Reshaping a nanobody interface against the antitoxin HigA

The nanobody covered a patch of Haemophilus influenzae antitoxin HigA formed by helices and their adjoining loops. This surface offered leucine and alanine side chains for nonpolar packing, and backbone groups near the helix ends for hydrogen bonding. Nothing here was measured experimentally; all structures and effects on binding were predicted by computation.

Target sequence: MEKLEFISLENLKQDLIAQDPTFETRLVVHKQQQAIVQQLKADRLAKQLTQQDIANLTGIKTQNISRLERGMVIPKADTLIRYAQALGGTFQYVPA

Starting nanobody: EVQLVESGGGLVQAGGSLRLSCVASGIISSISAMAWYRQPPGNERDWVATIIGEQLNYADSVKGRFTVSRDNAKNTLYLQMNSLEPEDTATYYCWDSARNIWGQGTLVTVSS

The predicted pose of the binder on its target:
């Protein structure tokens, strides 16, 4: 019985690490950035605000808010902080 | 429980001025967004102006005519409206992002 196998996400990840030793670090940072963005998006939705509302409140263009929420750009700290301020929130560093 | 109460609306002729006040019953954050929105008769609510700390943002339709400001000692947000046009006719609401609360609104009617 022959099993059809797809390249697993782990195998692809190991191949990319072998080609670029900084890849794993960049992946971890990307995941953390996306988690922050999804938290902001969740709070926006809970407050029944549109992406246009965030753009208006912050002065950031609406298409940049859209790209941020879709994960199409690397978030800048300025953008994340301004987004949070529009929602009435803040960021803090929480040490271990 | 903090509440927001708008006042200062009324009937004014085109070209006139009004100052709206939004008084909070408690301390309002100076680093979180506060905003003015308006709802024209029969239409959806539109954003007018925002203040976050020292940053001010205005809708294109009101730039140069409206000024938002804050008096922290009085827990009050202001909207100074100059050169009013009939298109500015709406119920004006203030919003506090920190508590996600809205005022009840104050009606502004601009006659031609």
């Amino acid at each position: 019985m022959e099993k059809l196998e797809f390249i697993s996400l782990e195998n692809l990840k190991q191949d990319l690490i072998a080609q670029d030793p900084t890849f794993e670090t960049r992946l971890v940072v990307h995941k953390q950035q996306q988690a922050i963005v999804q938290q902001l998006k969740a709070d926006r939705l809970a407050k029944q605000l549109t992406q246009q509302d965030i753009a208006n409140l912050t002065g950031i263009k609406t298409q940049n808010i859209s790209r941020l929420e879709r994960g199409m750009v690397i978030p800048k700290a300025d953008t994340l902080i301004r987004y949070a301020q529009a929602l009435g929130g803040t960021f803090q560093y929480v040490p271990a | 429980e903090v509440q927001l109460v708008e006042s200062g609306g009324g009937l004014v002729q085109a070209g006139g001025s009004l100052r709206l006040s939004c008084v909070a019953s408690g301390i309002i954050s100076s680093i979180s967004a506060m905003a003015w929105y308006r709802q024209p008769p029969g239409n959806e609510r539109d954003w007018v102006a925002t203040i976050i700390g020292e940053q001010l943002n205005y809708a294109d339709s009101v730039k140069g005519r409206f000024t938002v400001s804050r008096d922290n000692a009085k827990n009050t947000l202001y909207l100074q409206m100059n050169s009013l046009e009939p298109e500015d006719t709406a119920t004006y609401y203030c919003w506090d992002s920190a508590r996600n609360i809205w005022g009840q609104g104050t009606l502004v009617t601009v006659s031609s």

Residues are numbered sequentially along each chain, not by an antibody scheme. At the start, the binder's T50 and W95 rested against target L57, with W95 also reaching L49, while binder I52 lay against target Q85. The binder's S32, A33, Q55, N57 and S97 formed hydrogen bonds to the target backbone.

Round 1. A35S/S97V, in CDR1 and CDR3, gave far lower predicted affinity than the starting design, which was kept. Binder A35 had only grazed target L57, whereas S97 had leaned on target L87 and hydrogen-bonded to the backbone of G88. The variant could not be placed reliably. Valine lacks serine's hydroxyl, a possible cause, although the two substitutions were not separated.

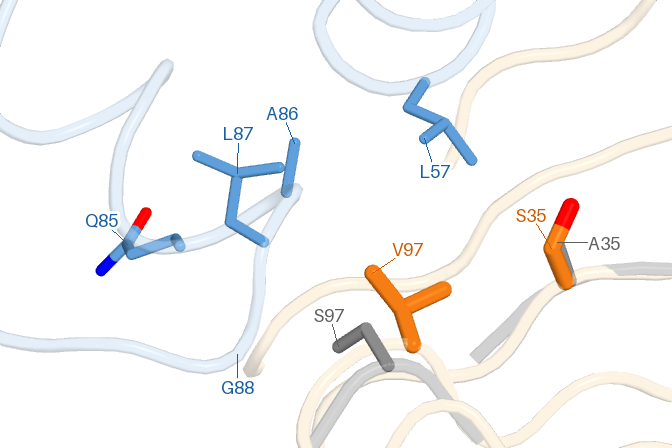
A35S/S97V overlaid on the earlier pose near target L57, L87 and G88, with old side chains gray, new ones orange and target residues blue. These views use one predicted model apiece and draw its polar contacts as dashes; the description keeps to bonds found in a majority of the models.

Round 2. With S32T/I52V, predicted affinity was higher, and this became the best design so far. In CDR1, T32 gave up serine's contacts with target G88. In CDR2, the smaller V52 touched target L57 and A86 as well as Q85. The binder shifted, losing hydrogen bonds from its A33, Y37 and N57 but gaining one from T50 to the backbone of target N56, while W95 and S97 gained packing against target D53 and L57, respectively. The benefit may have come from this overall reseating.

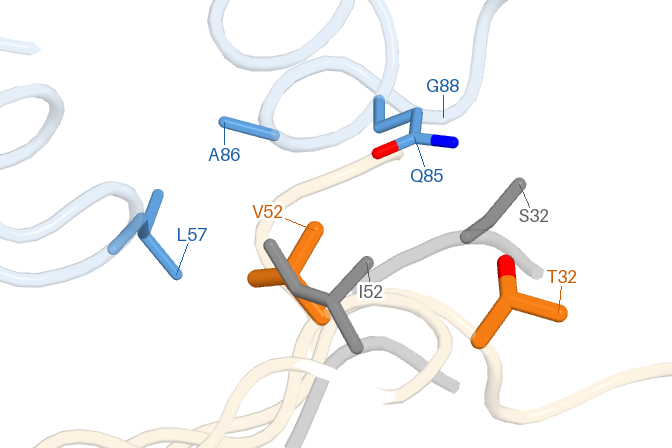
S32T/I52V with target L57, Q85, A86 and G88.

Round 3. The CDR3 pair S97R/A98V lowered predicted affinity sharply and was dropped. In the shifted pose, binder S97 had touched target L57 and hydrogen-bonded to the backbone of A86, while the backbone of binder A98 bonded to target K47. No dependable pose emerged; arginine may have been too long for the space serine occupied.

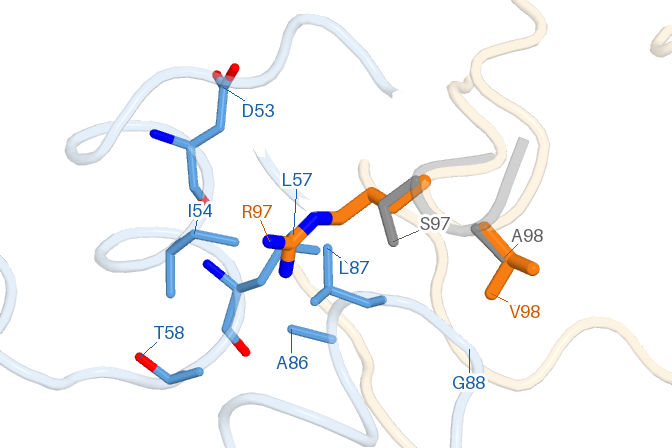
S97R/A98V overlaid on the earlier pose near target D53, L57, A86 and L87.

Round 4. Predicted affinity was far lower for T32G/V52I/S97V, so the round 2 design stayed. Binder T32 had made no stable contact, but the other substitutions enlarged V52 beside target L57, Q85 and A86 and removed the S97 hydroxyl. Either could have disturbed the fit, though the variant's contacts remained uncertain.

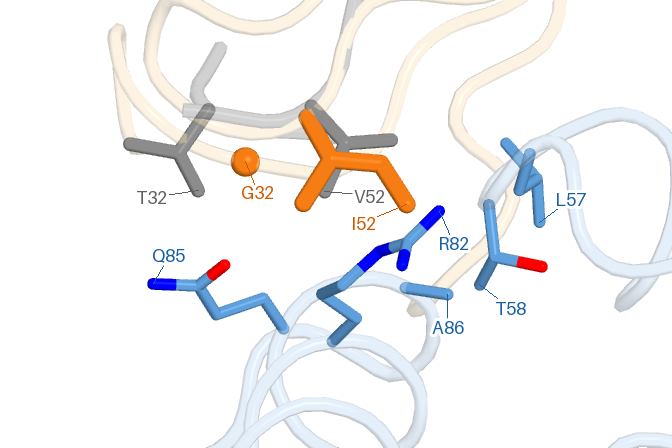
T32G/V52I overlaid on the earlier pose near target L57, Q85 and A86.

Round 5. N57L/W95I brought a steep fall in predicted affinity and was discarded. Binder N57 had merely brushed target N56 through G59, whereas W95 in CDR3 had spanned target L49, D53 and L57. Isoleucine probably could not cover the same area as the broad indole ring, but there was no reliable pose to confirm this.

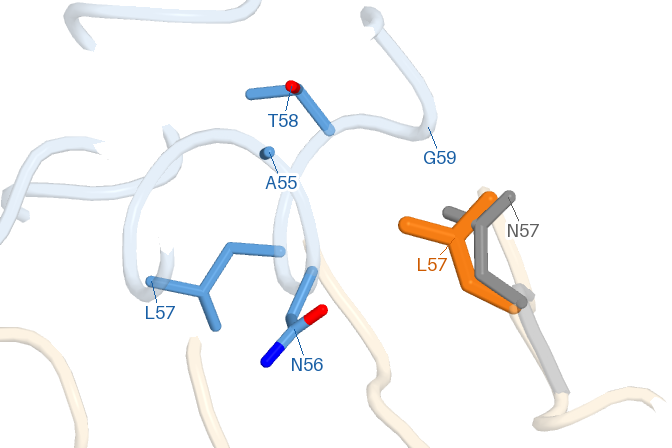
N57L overlaid on the earlier pose beside target A55 through G59.

Round 6. A33H/N57H had much lower predicted affinity and was not kept. Binder position 33 traded packing against target A86 for G88. H57 lay against target T58 and G59 and hydrogen-bonded to the T58 backbone, and binder Y37 regained its bond to target D53. However, V52 lost target A86, and A98 lost its bond to target K47. These losses may have outweighed the gains: new hydrogen bonds alone did not make a better design.

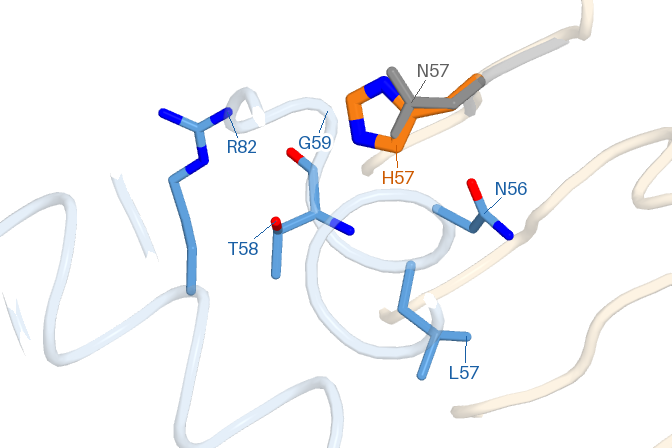
N57H with target N56, L57, T58 and G59.

Round 7. After M34W/N57Y/S97L, predicted affinity was far below that of the best design so far, and the pose was unresolved. Binder M34 and N57 had made only glancing contacts, so large aromatic rings there may have caused crowding. Leucine at 97 also could not supply serine's side-chain bond to the backbone of target A86.

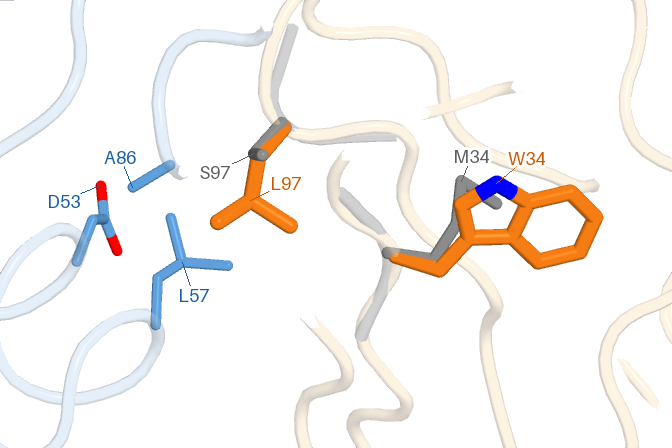
M34W/S97L overlaid on the earlier pose near target D53, L57 and A86.

Round 8. The CDR2 substitutions V52H/N57Y left predicted affinity much lower and were set aside. Binder V52 had nestled against target L57, Q85 and A86, where a polar ring might fit poorly. Tyrosine also added bulk at the lightly engaged binder position 57. Without a trustworthy pose, neither could be singled out.

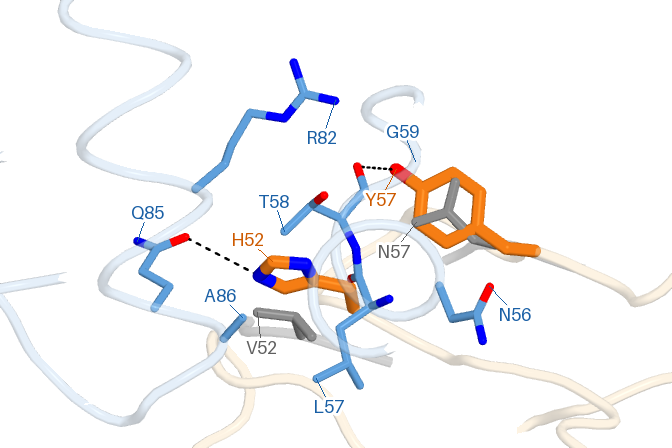
V52H/N57Y with target N56 through G59, Q85 and A86.

Round 9. V52W/A98I produced a large drop in predicted affinity, leaving the round 2 design in place. The new contacts could not be established, but tryptophan plausibly overfilled valine's site. Binder A98 had bonded to target K47 through its backbone, which isoleucine retains, so any harm there was more likely steric.

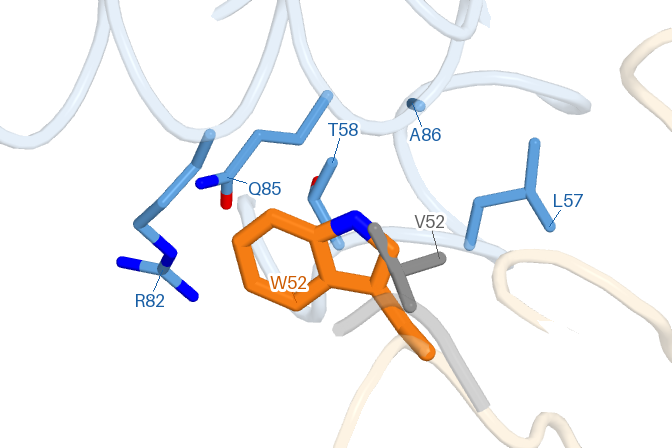
V52W with target L57, T58, R82, Q85 and A86.

Round 10. T50S/N57R raised predicted affinity, and both CDR2 substitutions were carried forward. S50 kept threonine's hydrogen bond to the backbone of target N56 and its packing against L57, though it no longer packed against N56. Where asparagine had hardly reached the target, binder R57 hydrogen-bonded to the backbones of target A55 and N56 and lay along T58 and G59. Arginine's long, positively charged side chain suits the free carbonyls at a helix end, making it the likelier contributor, although it was not tested alone.

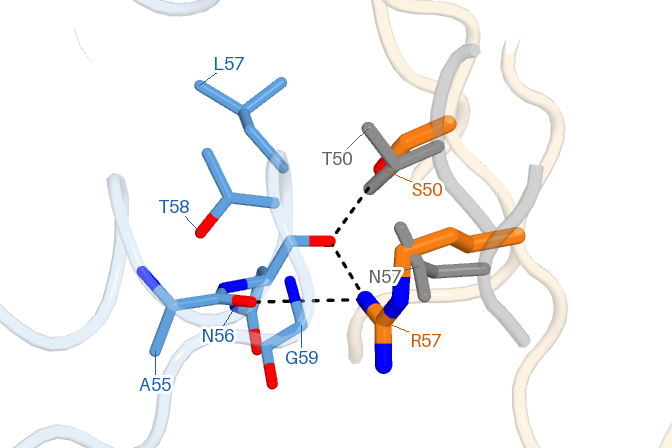
T50S/N57R with target A55 through G59.

Round 11. For A35Y/R57Q, predicted affinity was far lower than for the round 10 design, which was retained. No pose was secure. The shorter, neutral glutamine may have missed arginine's bonds to target A55 and N56, and tyrosine may have found little room where binder A35 had skimmed target L57.

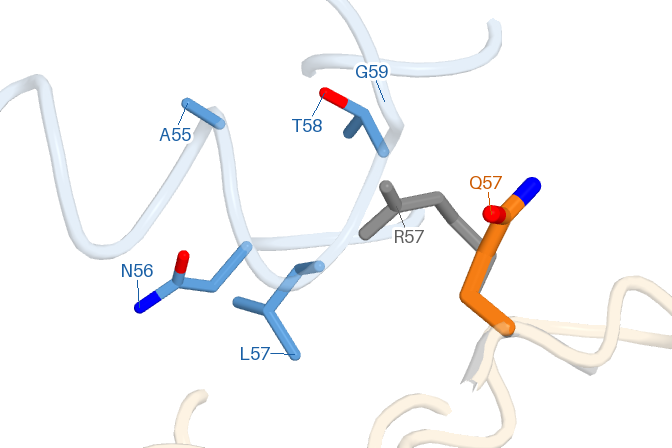
R57Q overlaid on the earlier pose beside target A55 through G59.

Round 12. S50Y/W95A lowered predicted affinity greatly and was rejected. Binder S50 and W95 had both pressed against target L57. The variant's placement was uncertain, but alanine presumably left a gap where the indole had been, while tyrosine's hydroxyl would sit too far out to reproduce serine's bond to target N56.

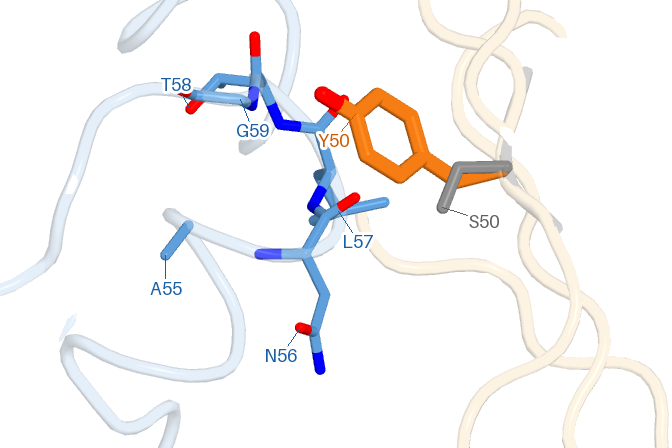
S50Y overlaid on the earlier pose beside target A55 through G59.

Round 13. Predicted affinity was higher with T32N/V52L/Q55N, which became the best design so far. Binder positions 32 and 55 had no persistent target contact before or after. V52 had touched target L57 and Q85, whereas L52 reached T58, Q85 and A86. Meanwhile, binder R57 stopped packing against target T58, and S97 against target L57. Leucine, longer than valine and branched farther from the backbone than isoleucine, may have fitted this site better, though indirect effects of the other substitutions remained possible.

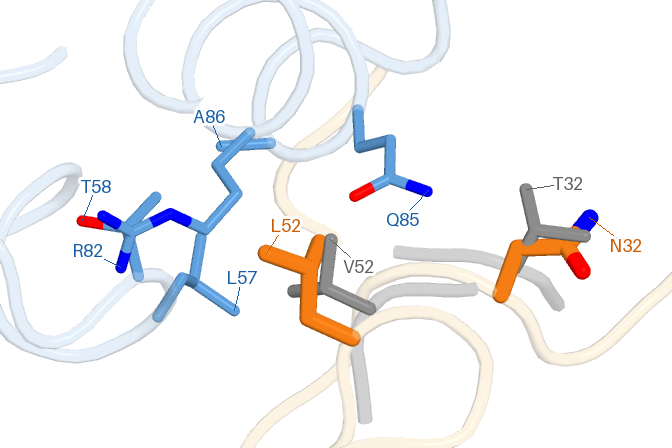
T32N/V52L with target L57, T58, Q85 and A86.

Round 14. I51Y/W95D sent predicted affinity far lower and was not adopted. Binder I51 had scarcely met target L57, while W95 had covered target L49, D53 and L57. No convincing pose was found, but aspartate would bring a negative charge beside two leucines and another aspartate, a likely mismatch.

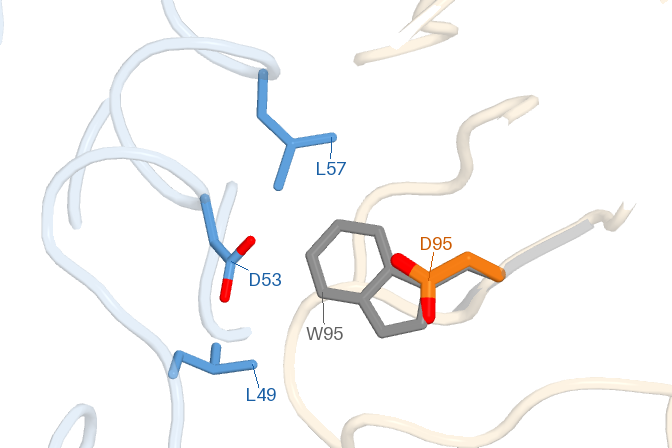
W95D overlaid on the earlier pose near target L49, D53 and L57.

Round 15. With S97D/A98L, predicted affinity was much lower, and the round 13 design stood. Binder S97 had bonded to the backbone of target A86, and the A98 backbone to target K47. A charged aspartate cannot donate a hydrogen bond to a carbonyl as serine can, which may explain part of the loss, though the new geometry was undetermined.

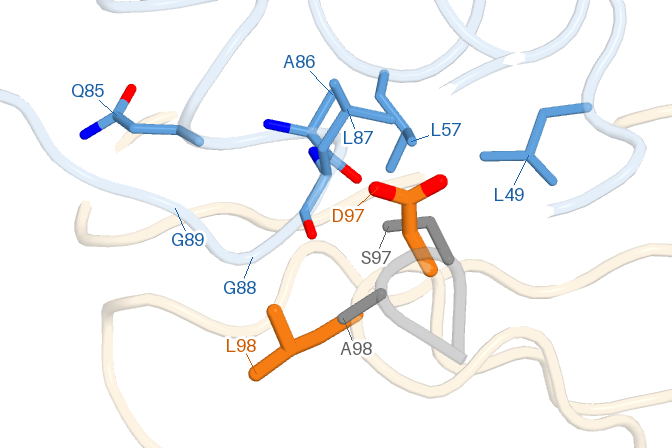
S97D/A98L overlaid on the earlier pose near target L49, L57, A86 and L87.

Round 16. S50L/S97L/A98T yielded far lower predicted affinity and was dropped. The two binder serines had hydrogen-bonded to the target backbone at N56 and A86. Leucines removed both hydroxyls and added bulk, a plausible cause, although this variant could not be positioned with confidence.

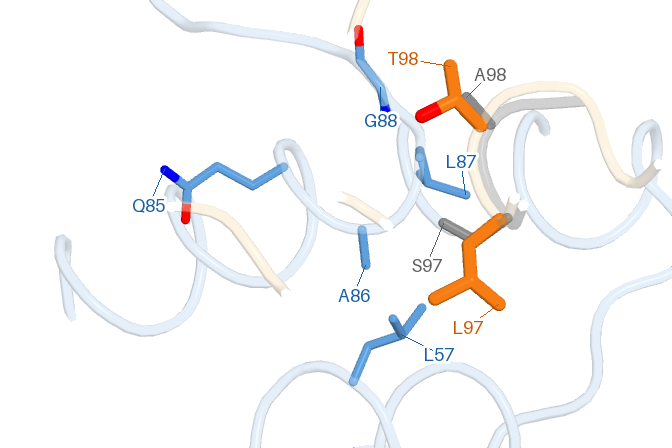
S97L/A98T overlaid on the earlier pose near target L57, A86, L87 and G88.

The best design overall came from round 13. It carried S32N/T50S/I52L/Q55N/N57R relative to the start, with far higher predicted affinity and a confidently modelled interface.

Final nanobody: EVQLVESGGGLVQAGGSLRLSCVASGIISSINAMAWYRQPPGNERDWVASILGENLRYADSVKGRFTVSRDNAKNTLYLQMNSLEPEDTATYYCWDSARNIWGQGTLVTVSS

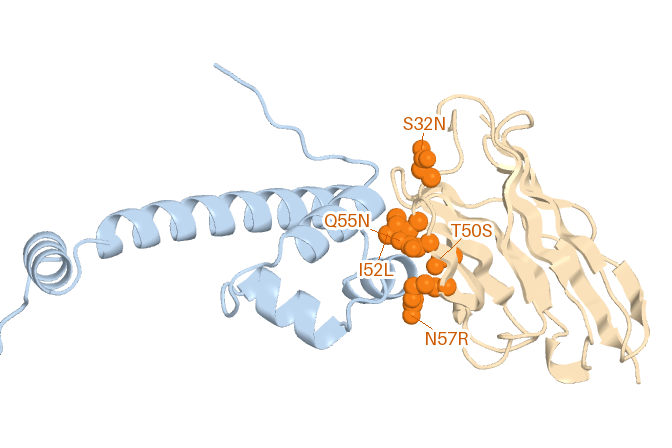
The whole final complex, with the target pale blue, the binder pale orange and side chains that differ from the start as orange spheres.

The predictions favored a binder that covered the target's leucines and hydrogen-bonded to the backbone around them. In CDR3, that meant tryptophan at 95 across target L49, D53 and L57, serine at 97 bonding to target A86, and A98 and N100 bonding to target K47. In CDR2, they favored a small hydroxyl side chain at 50, a medium aliphatic one such as leucine at 52, and arginine at 57 reaching the backbones of target A55 and N56. Framework Y37 and W47 added contacts with target N56, and binder A33 with target A86.

Predicted affinity was lower in variants that replaced binder W95 or S97, put aromatic rings at 50, 52 or 57, or enlarged A33, A35 or A98. Because substitutions always came in groups, these are patterns to avoid rather than isolated effects of single residues.